Side-chain preferences of a minibinder for a bacterial Trm112 family protein

The site on this bacterial Trm112 family protein poses a mixed chemical problem. Its loops and helices present nonpolar side chains alongside charged groups and exposed backbone, so a binder has to cover the greasy surface without leaving polar atoms buried and unpaired. The structures and outcomes reported here are computed predictions, plausible but untested by experiment.

Target sequence: MALDKDLLAILCCPETKQPVSLAEEGLILRVNEAIGRGGLQNRGKHGVTQRVEGGLVRADEKIFYPIRENIPVMLIEEGIPLEQIG

Starting 90-residue minibinder: SIERAFKELERKLLAGEKEVRIEVTLSKEKGVKAILEGEKKSKNEFSLDFNFYLRGKPPVFIDANVSKSELKRTLELGRMLAEMIKKKRQ

Structure prediction before any mutation:
Amino acid sequence: MALDKDLLAILCCPETKQPVSLAEEGLILRVNEAIGRGGLQNRGKHGVTQRVEGGLVRADEKIFYPIRENIPVMLIEEGIPLEQIG
Amino acid sequence: SIERAFKELERKLLAGEKEVRIEVTLSKEKGVKAILEGEKKSKNEFSLDFNFYLRGKPPVFIDANVSKSELKRTLELGRMLAEMIKKKRQ
């Protein structure tokens, strides 16, 4: 089942409780390009080597949470600081 | 059950309880549970905070302030998320 727009409107970051929004295709492309270049790390200090199919962006645009299987599970350690990709 | 937990939260908030906290196990096998919290801020304002835990990982949650007319719909959205998380393959 695709993510419900109403559900997206009430989800928040587990760390800061800021709202999140669905990442647009342009941002997903930029994140995947950074993965391909290497050196991209998540908050858990692990290298991000698997391409992402989608994500949730925190309202301050600082953290990207990958989405797998269209389920919005936001794990703090899997968040990708967007400062790494400009 | 998930549905019973969300219905109980709604019932208690509408009955006038100022703060309600309900813990529900979504899956013992997968180590998935939810902590559902509600607060009656005023006669027509409620705060909802749902935390979903997956085998010791940090929660995915909803934090919303809603009117009385929005309460039932928002609780239904929370229940839908709980069902999605319960079904997540780990």

At the start, the binder's fourth strand runs past target Ile10, Cys12, Pro14 and Lys17. Its second helix lies against target Leu7, Ile10 and Pro72, and binder Arg73 forms salt bridges with target Asp4 and Asp6. All mutations are in the binder, and each mutant is made from and compared with the incumbent, the best design so far.

Leu81→Trp enlarges a residue of the second helix that rests on target Leu7 and Pro72. The mutant is a poorer predicted binder and is set aside. It cannot be placed reliably on the target, perhaps because the indole ring needs more room than is available.

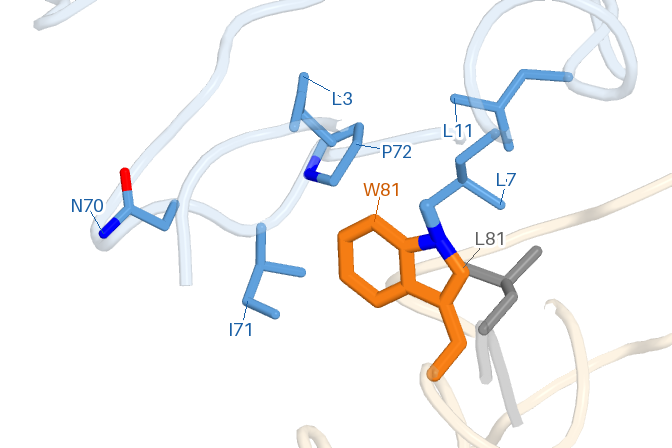
Leu81→Trp near target Leu7, Leu11 and Pro72, with the old side chain gray, the new one orange and target residues blue. Only one of the repeated predictions is pictured each time, with dashes for its possible hydrogen bonds; the text counts only contacts that most of the models share.

Val60→Trp/Leu77→Ile alters a strand residue that grazes target Pro72, Val73 and Met74, and a helix residue lying on target Asp6, Leu7 and Ile10. The result is a far poorer predicted binder, with no dependable bound structure. Crowding by tryptophan or the branching of isoleucine within a helix could be responsible.

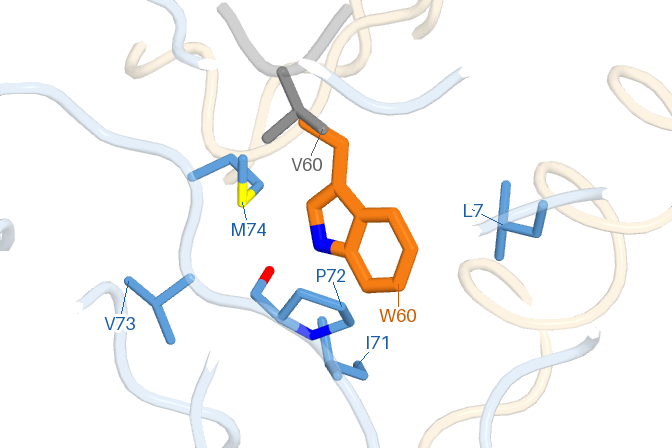
Val60→Trp with target Pro72, Val73 and Met74.

Pro59→Gln/Val60→Ala changes adjacent strand residues. The proline only brushes target Pro14 and Met74, as the valine does target Pro72, Val73 and Met74. This mutant is a far better predicted binder and becomes the incumbent. Gln59 lies against target Val73 and forms a backbone hydrogen bond with target Met74, while Ala60 makes only light contact. Further along, binder Asp63 gains a backbone hydrogen bond with target Ile10 but leaves target Lys17. Proline lacks an amide hydrogen, so its removal plausibly helps the strand pair with the target, although neither mutation is tested alone.

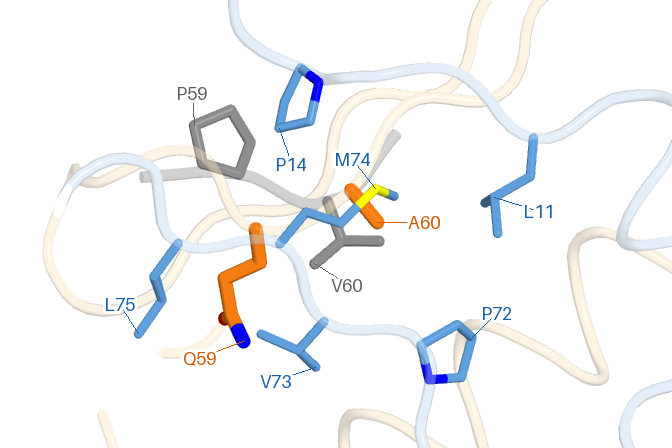
Pro59→Gln/Val60→Ala with target Pro14, Pro72, Val73 and Met74.

Asp63→Ile replaces a residue whose only contact is now that backbone bond to target Ile10. It yields a far better predicted binder and is carried forward. Isoleucine keeps the bond and settles against target Cys12 and Lys17. It probably covers the cysteine and the hydrocarbon part of the lysine more effectively than the short aspartate can.

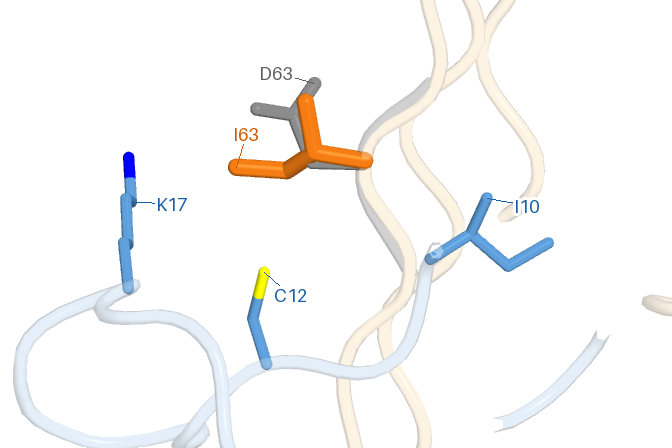
Asp63→Ile beside target Ile10, Cys12 and Lys17.

Leu81→Ile swaps the leucine on target Leu7 and Pro72 for its isomer. The mutant is a far poorer predicted binder, and its placement on the target is uncertain. Since size is unchanged, the likely cause is shape: isoleucine branches closer to the helix backbone.

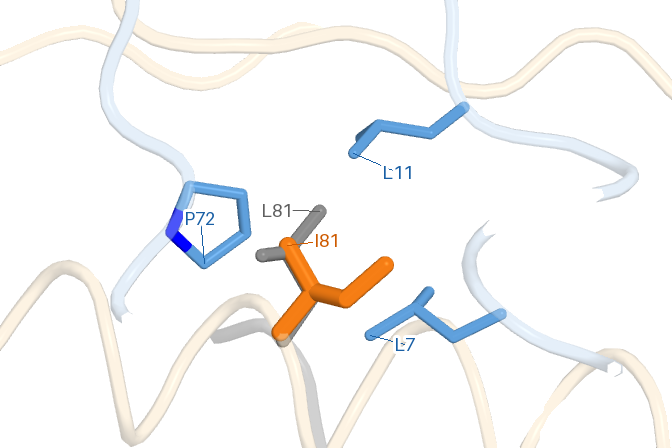
Leu81→Ile, laid onto the incumbent's pose, with target Leu7, Leu11 and Pro72.

Leu81→Met offers the same two target residues an unbranched chain. This too is a far poorer predicted binder. Methionine retains both contacts and reaches target Leu11, as binder Ile62 now does, so the contacts do not explain the loss. The cost of ordering a flexible side chain may contribute.

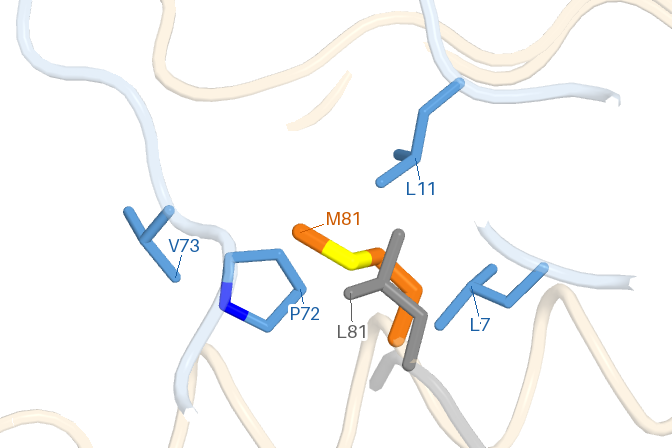
Leu81→Met among target Leu7, Leu11, Pro72 and Val73.

Pro58→Ile/Ala60→Gln replaces a proline resting on target Pro14 and an alanine that skims target Pro14, Pro72 and Met74. Together they make a far poorer predicted binder. Neither new side chain makes more than glancing contact, and binder Phe61 also loses target Pro14. Uncovering that proline or confining a polar glutamine could each be costly.

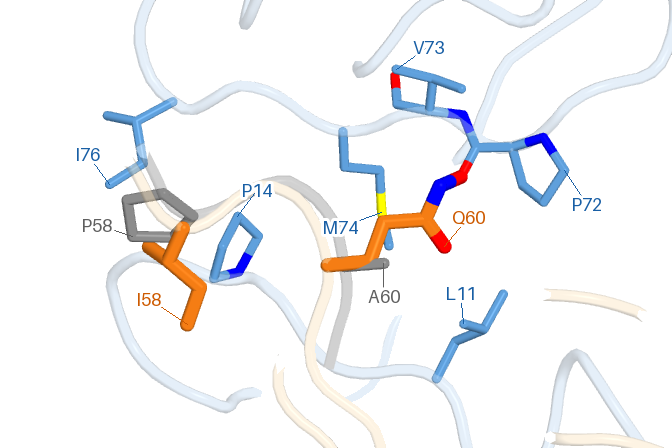
Pro58→Ile/Ala60→Gln near target Pro14, Pro72 and Met74.

Gln59→Thr shortens a residue that, in the incumbent, touches target Val73 and Leu75 and pairs with the backbone of target Met74. The mutant is an equivalent predicted binder, and glutamine stays. Threonine preserves the pairing and adds a hydrogen bond to the same backbone. Packing on target Pro14 and Leu75 is lost, while binder Met84 and Ile85 meet target Leu3 and Val73, respectively. The gains and losses may cancel.

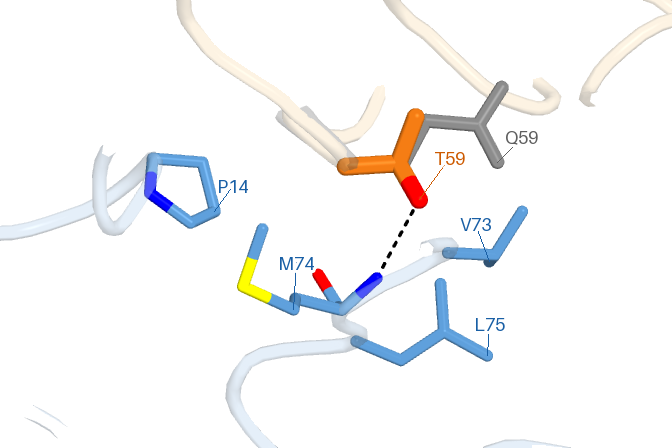
Gln59→Thr alongside target Val73, Met74 and Leu75.

Lys88→Trp changes a loop residue lying across target Ile71 and Val73. A poorer predicted binder results. Tryptophan holds both contacts and extends to target Leu75, so lost packing is not an evident cause.

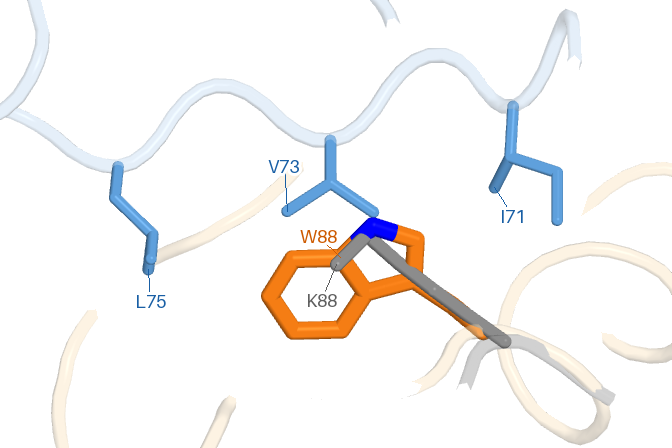
Lys88→Trp with target Ile71, Val73 and Leu75.

Ala60→Phe adds a ring to the methyl group that lightly meets target Pro14, Pro72 and Met74. The mutant is a far poorer predicted binder and has no well-defined complex. Light contact evidently need not mean spare room, and the ring probably pushes the strand off the target.

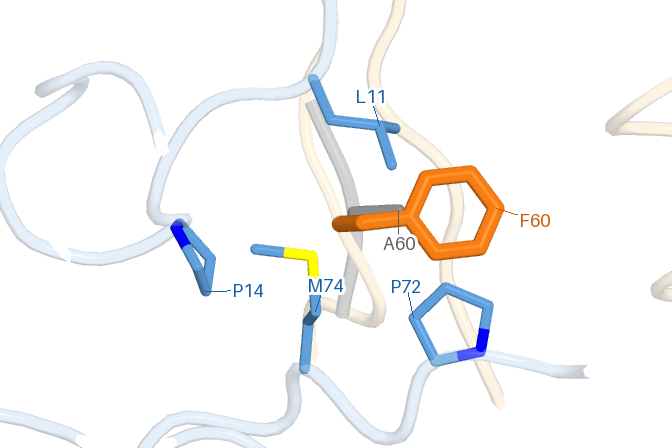
Ala60→Phe among target Leu11, Pro14, Pro72 and Met74.

Ala60→Gly removes that methyl group from the same spot. It also gives a far poorer predicted binder with no reliable placement. Glycine may make the strand too flexible, or leave a small cavity that alanine fills.

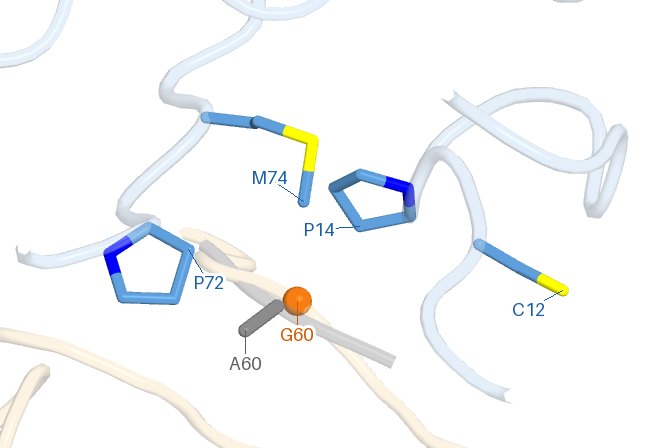
Ala60→Gly, laid onto the incumbent's pose, near target Pro14, Pro72 and Met74.

Ala64→Val enlarges a strand residue at the edge of target Ile10. The mutant is a far poorer predicted binder. Valine makes fuller contact with that isoleucine, but the backbone hydrogen bond between binder Ile63 and target Ile10 disappears. The added bulk seems to hold the backbones apart.

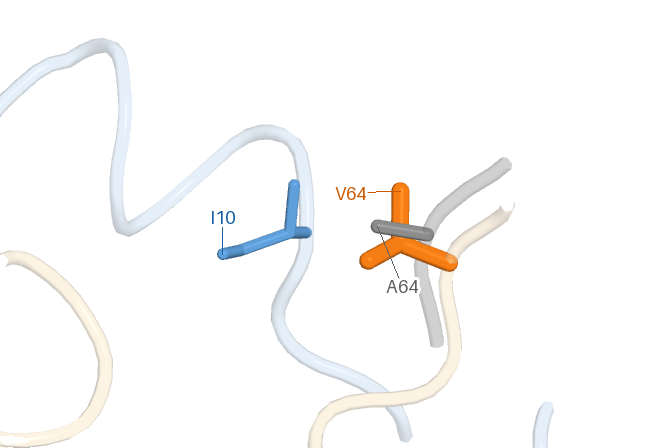
Ala64→Val next to target Ile10.

Ile62→Val trims a carbon from another strand residue that sits on target Ile10. As a predicted binder it is about equal to the incumbent, which is retained. Valine makes the same contact, suggesting that the extra carbon contributes little.

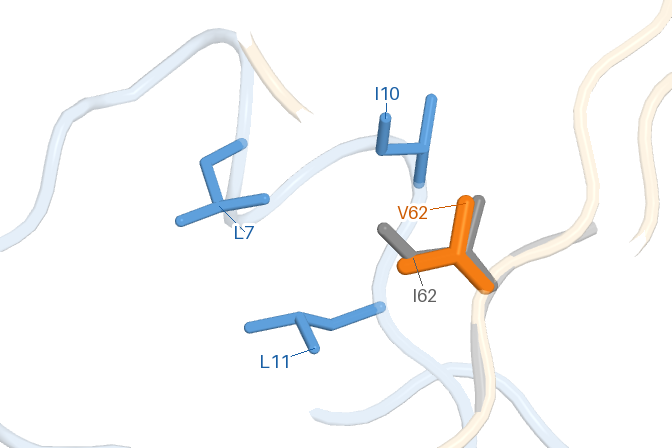
Ile62→Val with target Leu7, Ile10 and Leu11.

Ile62→Leu/Ile63→Asp reshapes the side chain on target Ile10 and restores aspartate where isoleucine covers target Cys12 and Lys17. The combination is a far poorer predicted binder. Leu62 spreads onto target Leu7 and Leu11, whereas Asp63 keeps only its backbone bond. The earlier comparison at position 63 points to aspartate as a cause, though leucine may share the blame.

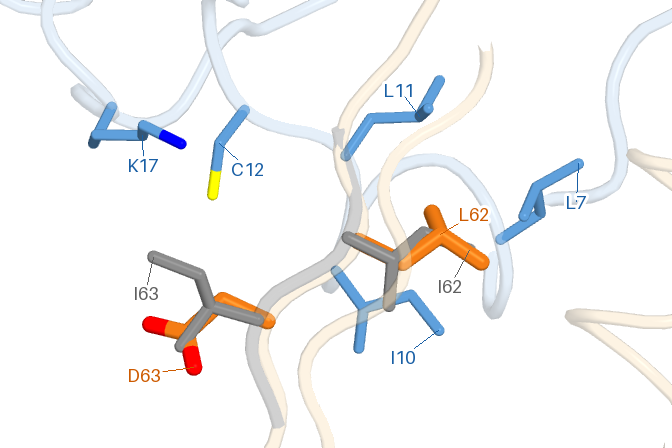
Ile62→Leu/Ile63→Asp near target Leu7, Ile10, Leu11, Cys12 and Lys17.

Phe61→Ala removes a ring that contacts target Cys12, Pro14 and Lys17, at a residue whose backbone pairs with that cysteine. The mutant is a better predicted binder and takes over as incumbent. Alanine retains the backbone bond and the contact with target Pro14, and binder Asn51, on the third strand, now hydrogen-bonds to target Lys17. The ring may have obstructed this polar contact.

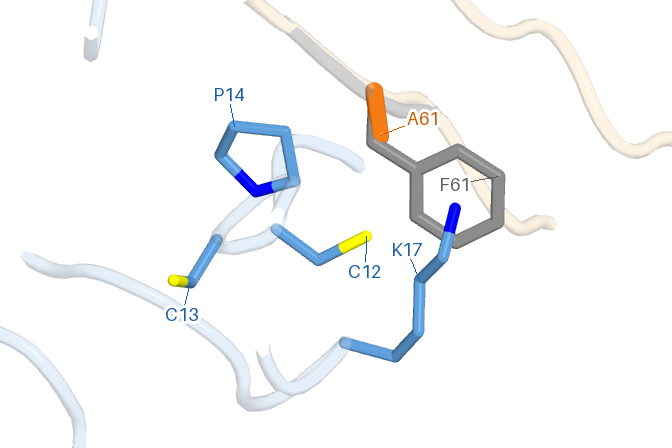
Phe61→Ala beside target Cys12, Pro14 and Lys17.

Asp49→Tyr replaces a third-strand residue just within reach of target Lys17. This produces a far poorer predicted binder. Tyrosine finds no lasting partner, and binder Leu54 and Gln59 lose target Leu75, although binder Ala61 gains packing on target Cys12. The aspartate may supply a useful attraction to the lysine even without close contact.

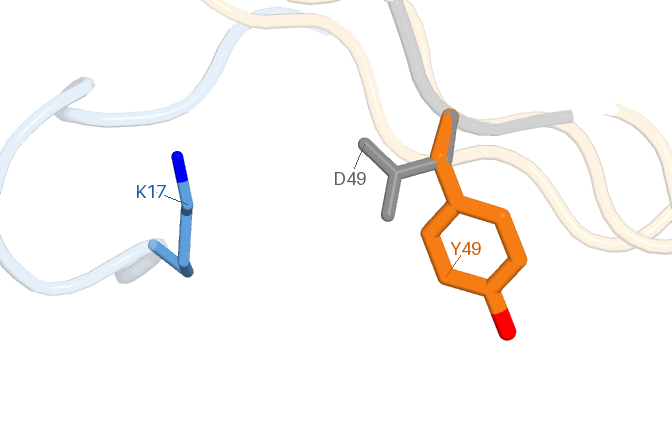
Asp49→Tyr and target Lys17.

Thr74→Ile alters a residue of the binder's second helix that grazes target Ile10. The mutant is a far poorer predicted binder. Its bound arrangement is too uncertain to show why, but extra bulk and loss of the hydroxyl are both candidates.

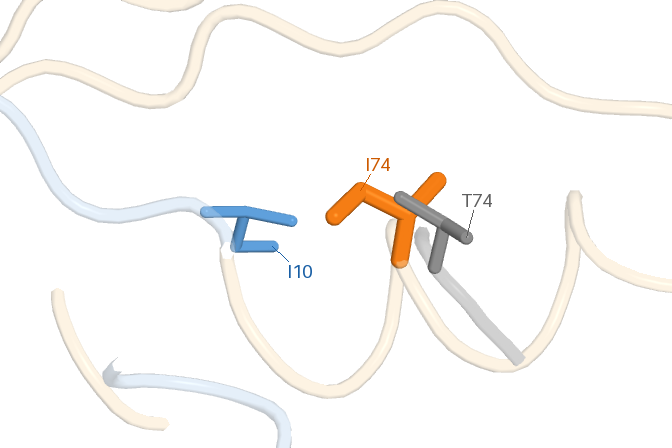
Thr74→Ile, laid onto the incumbent's pose, by target Ile10.

Leu54→Tyr/Ile63→Glu changes a third-strand residue on target Leu75 and the isoleucine on target Cys12 and Lys17. The mutant is a comparable predicted binder and does not displace the incumbent. Tyr54 has no stable target contact, but Glu63 preserves both the packing and the backbone bond of isoleucine, and binder Asp49 forms a salt bridge with target Lys17. Glutamate is longer than aspartate, so reach may matter more than charge at position 63, though the two mutations could offset each other.

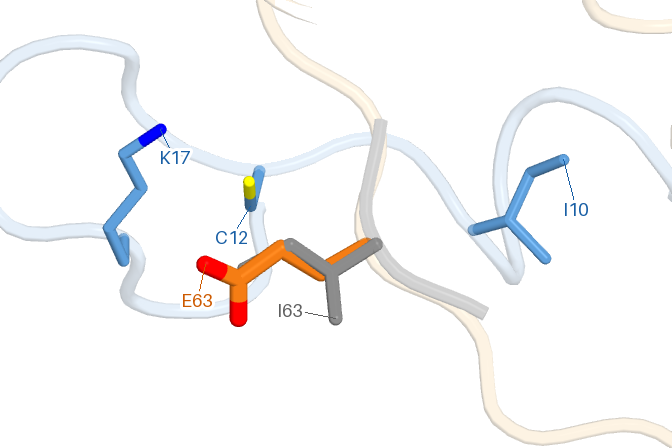
Ile63→Glu with target Ile10, Cys12 and Lys17.

The best design overall carries Pro59→Gln/Val60→Ala/Phe61→Ala/Asp63→Ile. It is a far better predicted binder than the starting design, and its interface is modelled with confidence.

Its sequence: SIERAFKELERKLLAGEKEVRIEVTLSKEKGVKAILEGEKKSKNEFSLDFNFYLRGKPQAAIIANVSKSELKRTLELGRMLAEMIKKKRQ

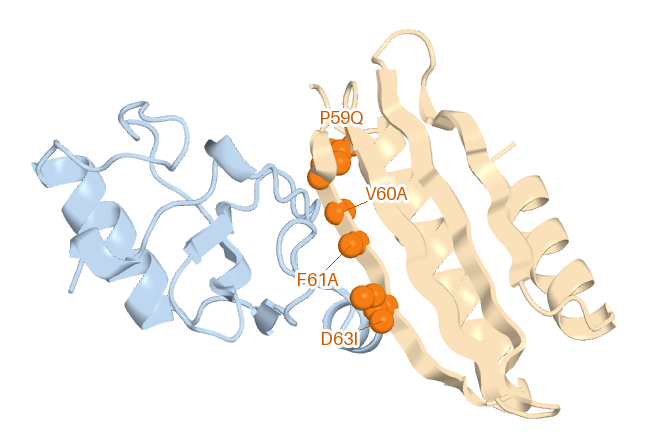
The whole final complex, with the target pale blue, the binder pale orange and side chains that differ from the start as orange spheres.

The predictions favor a binder whose fourth strand lies close enough for positions 59, 61 and 63 to form backbone hydrogen bonds with target Met74, Cys12 and Ile10, respectively. Along that strand, glutamine or threonine serves at 59, alanine at 60, 61 and 64, and isoleucine or valine at 62. Position 63 appears to need a side chain that reaches target Cys12 and Lys17, with isoleucine the best supported. Binder Asp49 and Asn51 provide polar company for that lysine, and binder Pro58 covers target Pro14.

Beyond the strands, the predictions favor keeping binder Thr74, Leu81 and Lys88. The best design also retains binder Leu77 against target Leu7 and Ile10, and binder Arg73 paired with target Asp6. The computed outcomes argue against large residues or glycine at binder position 60, aspartate at 63, added bulk at 64 and probably proline at 59. On this target, extra side-chain contact is a poor guide to predicted binding, particularly when it comes at the expense of backbone pairing.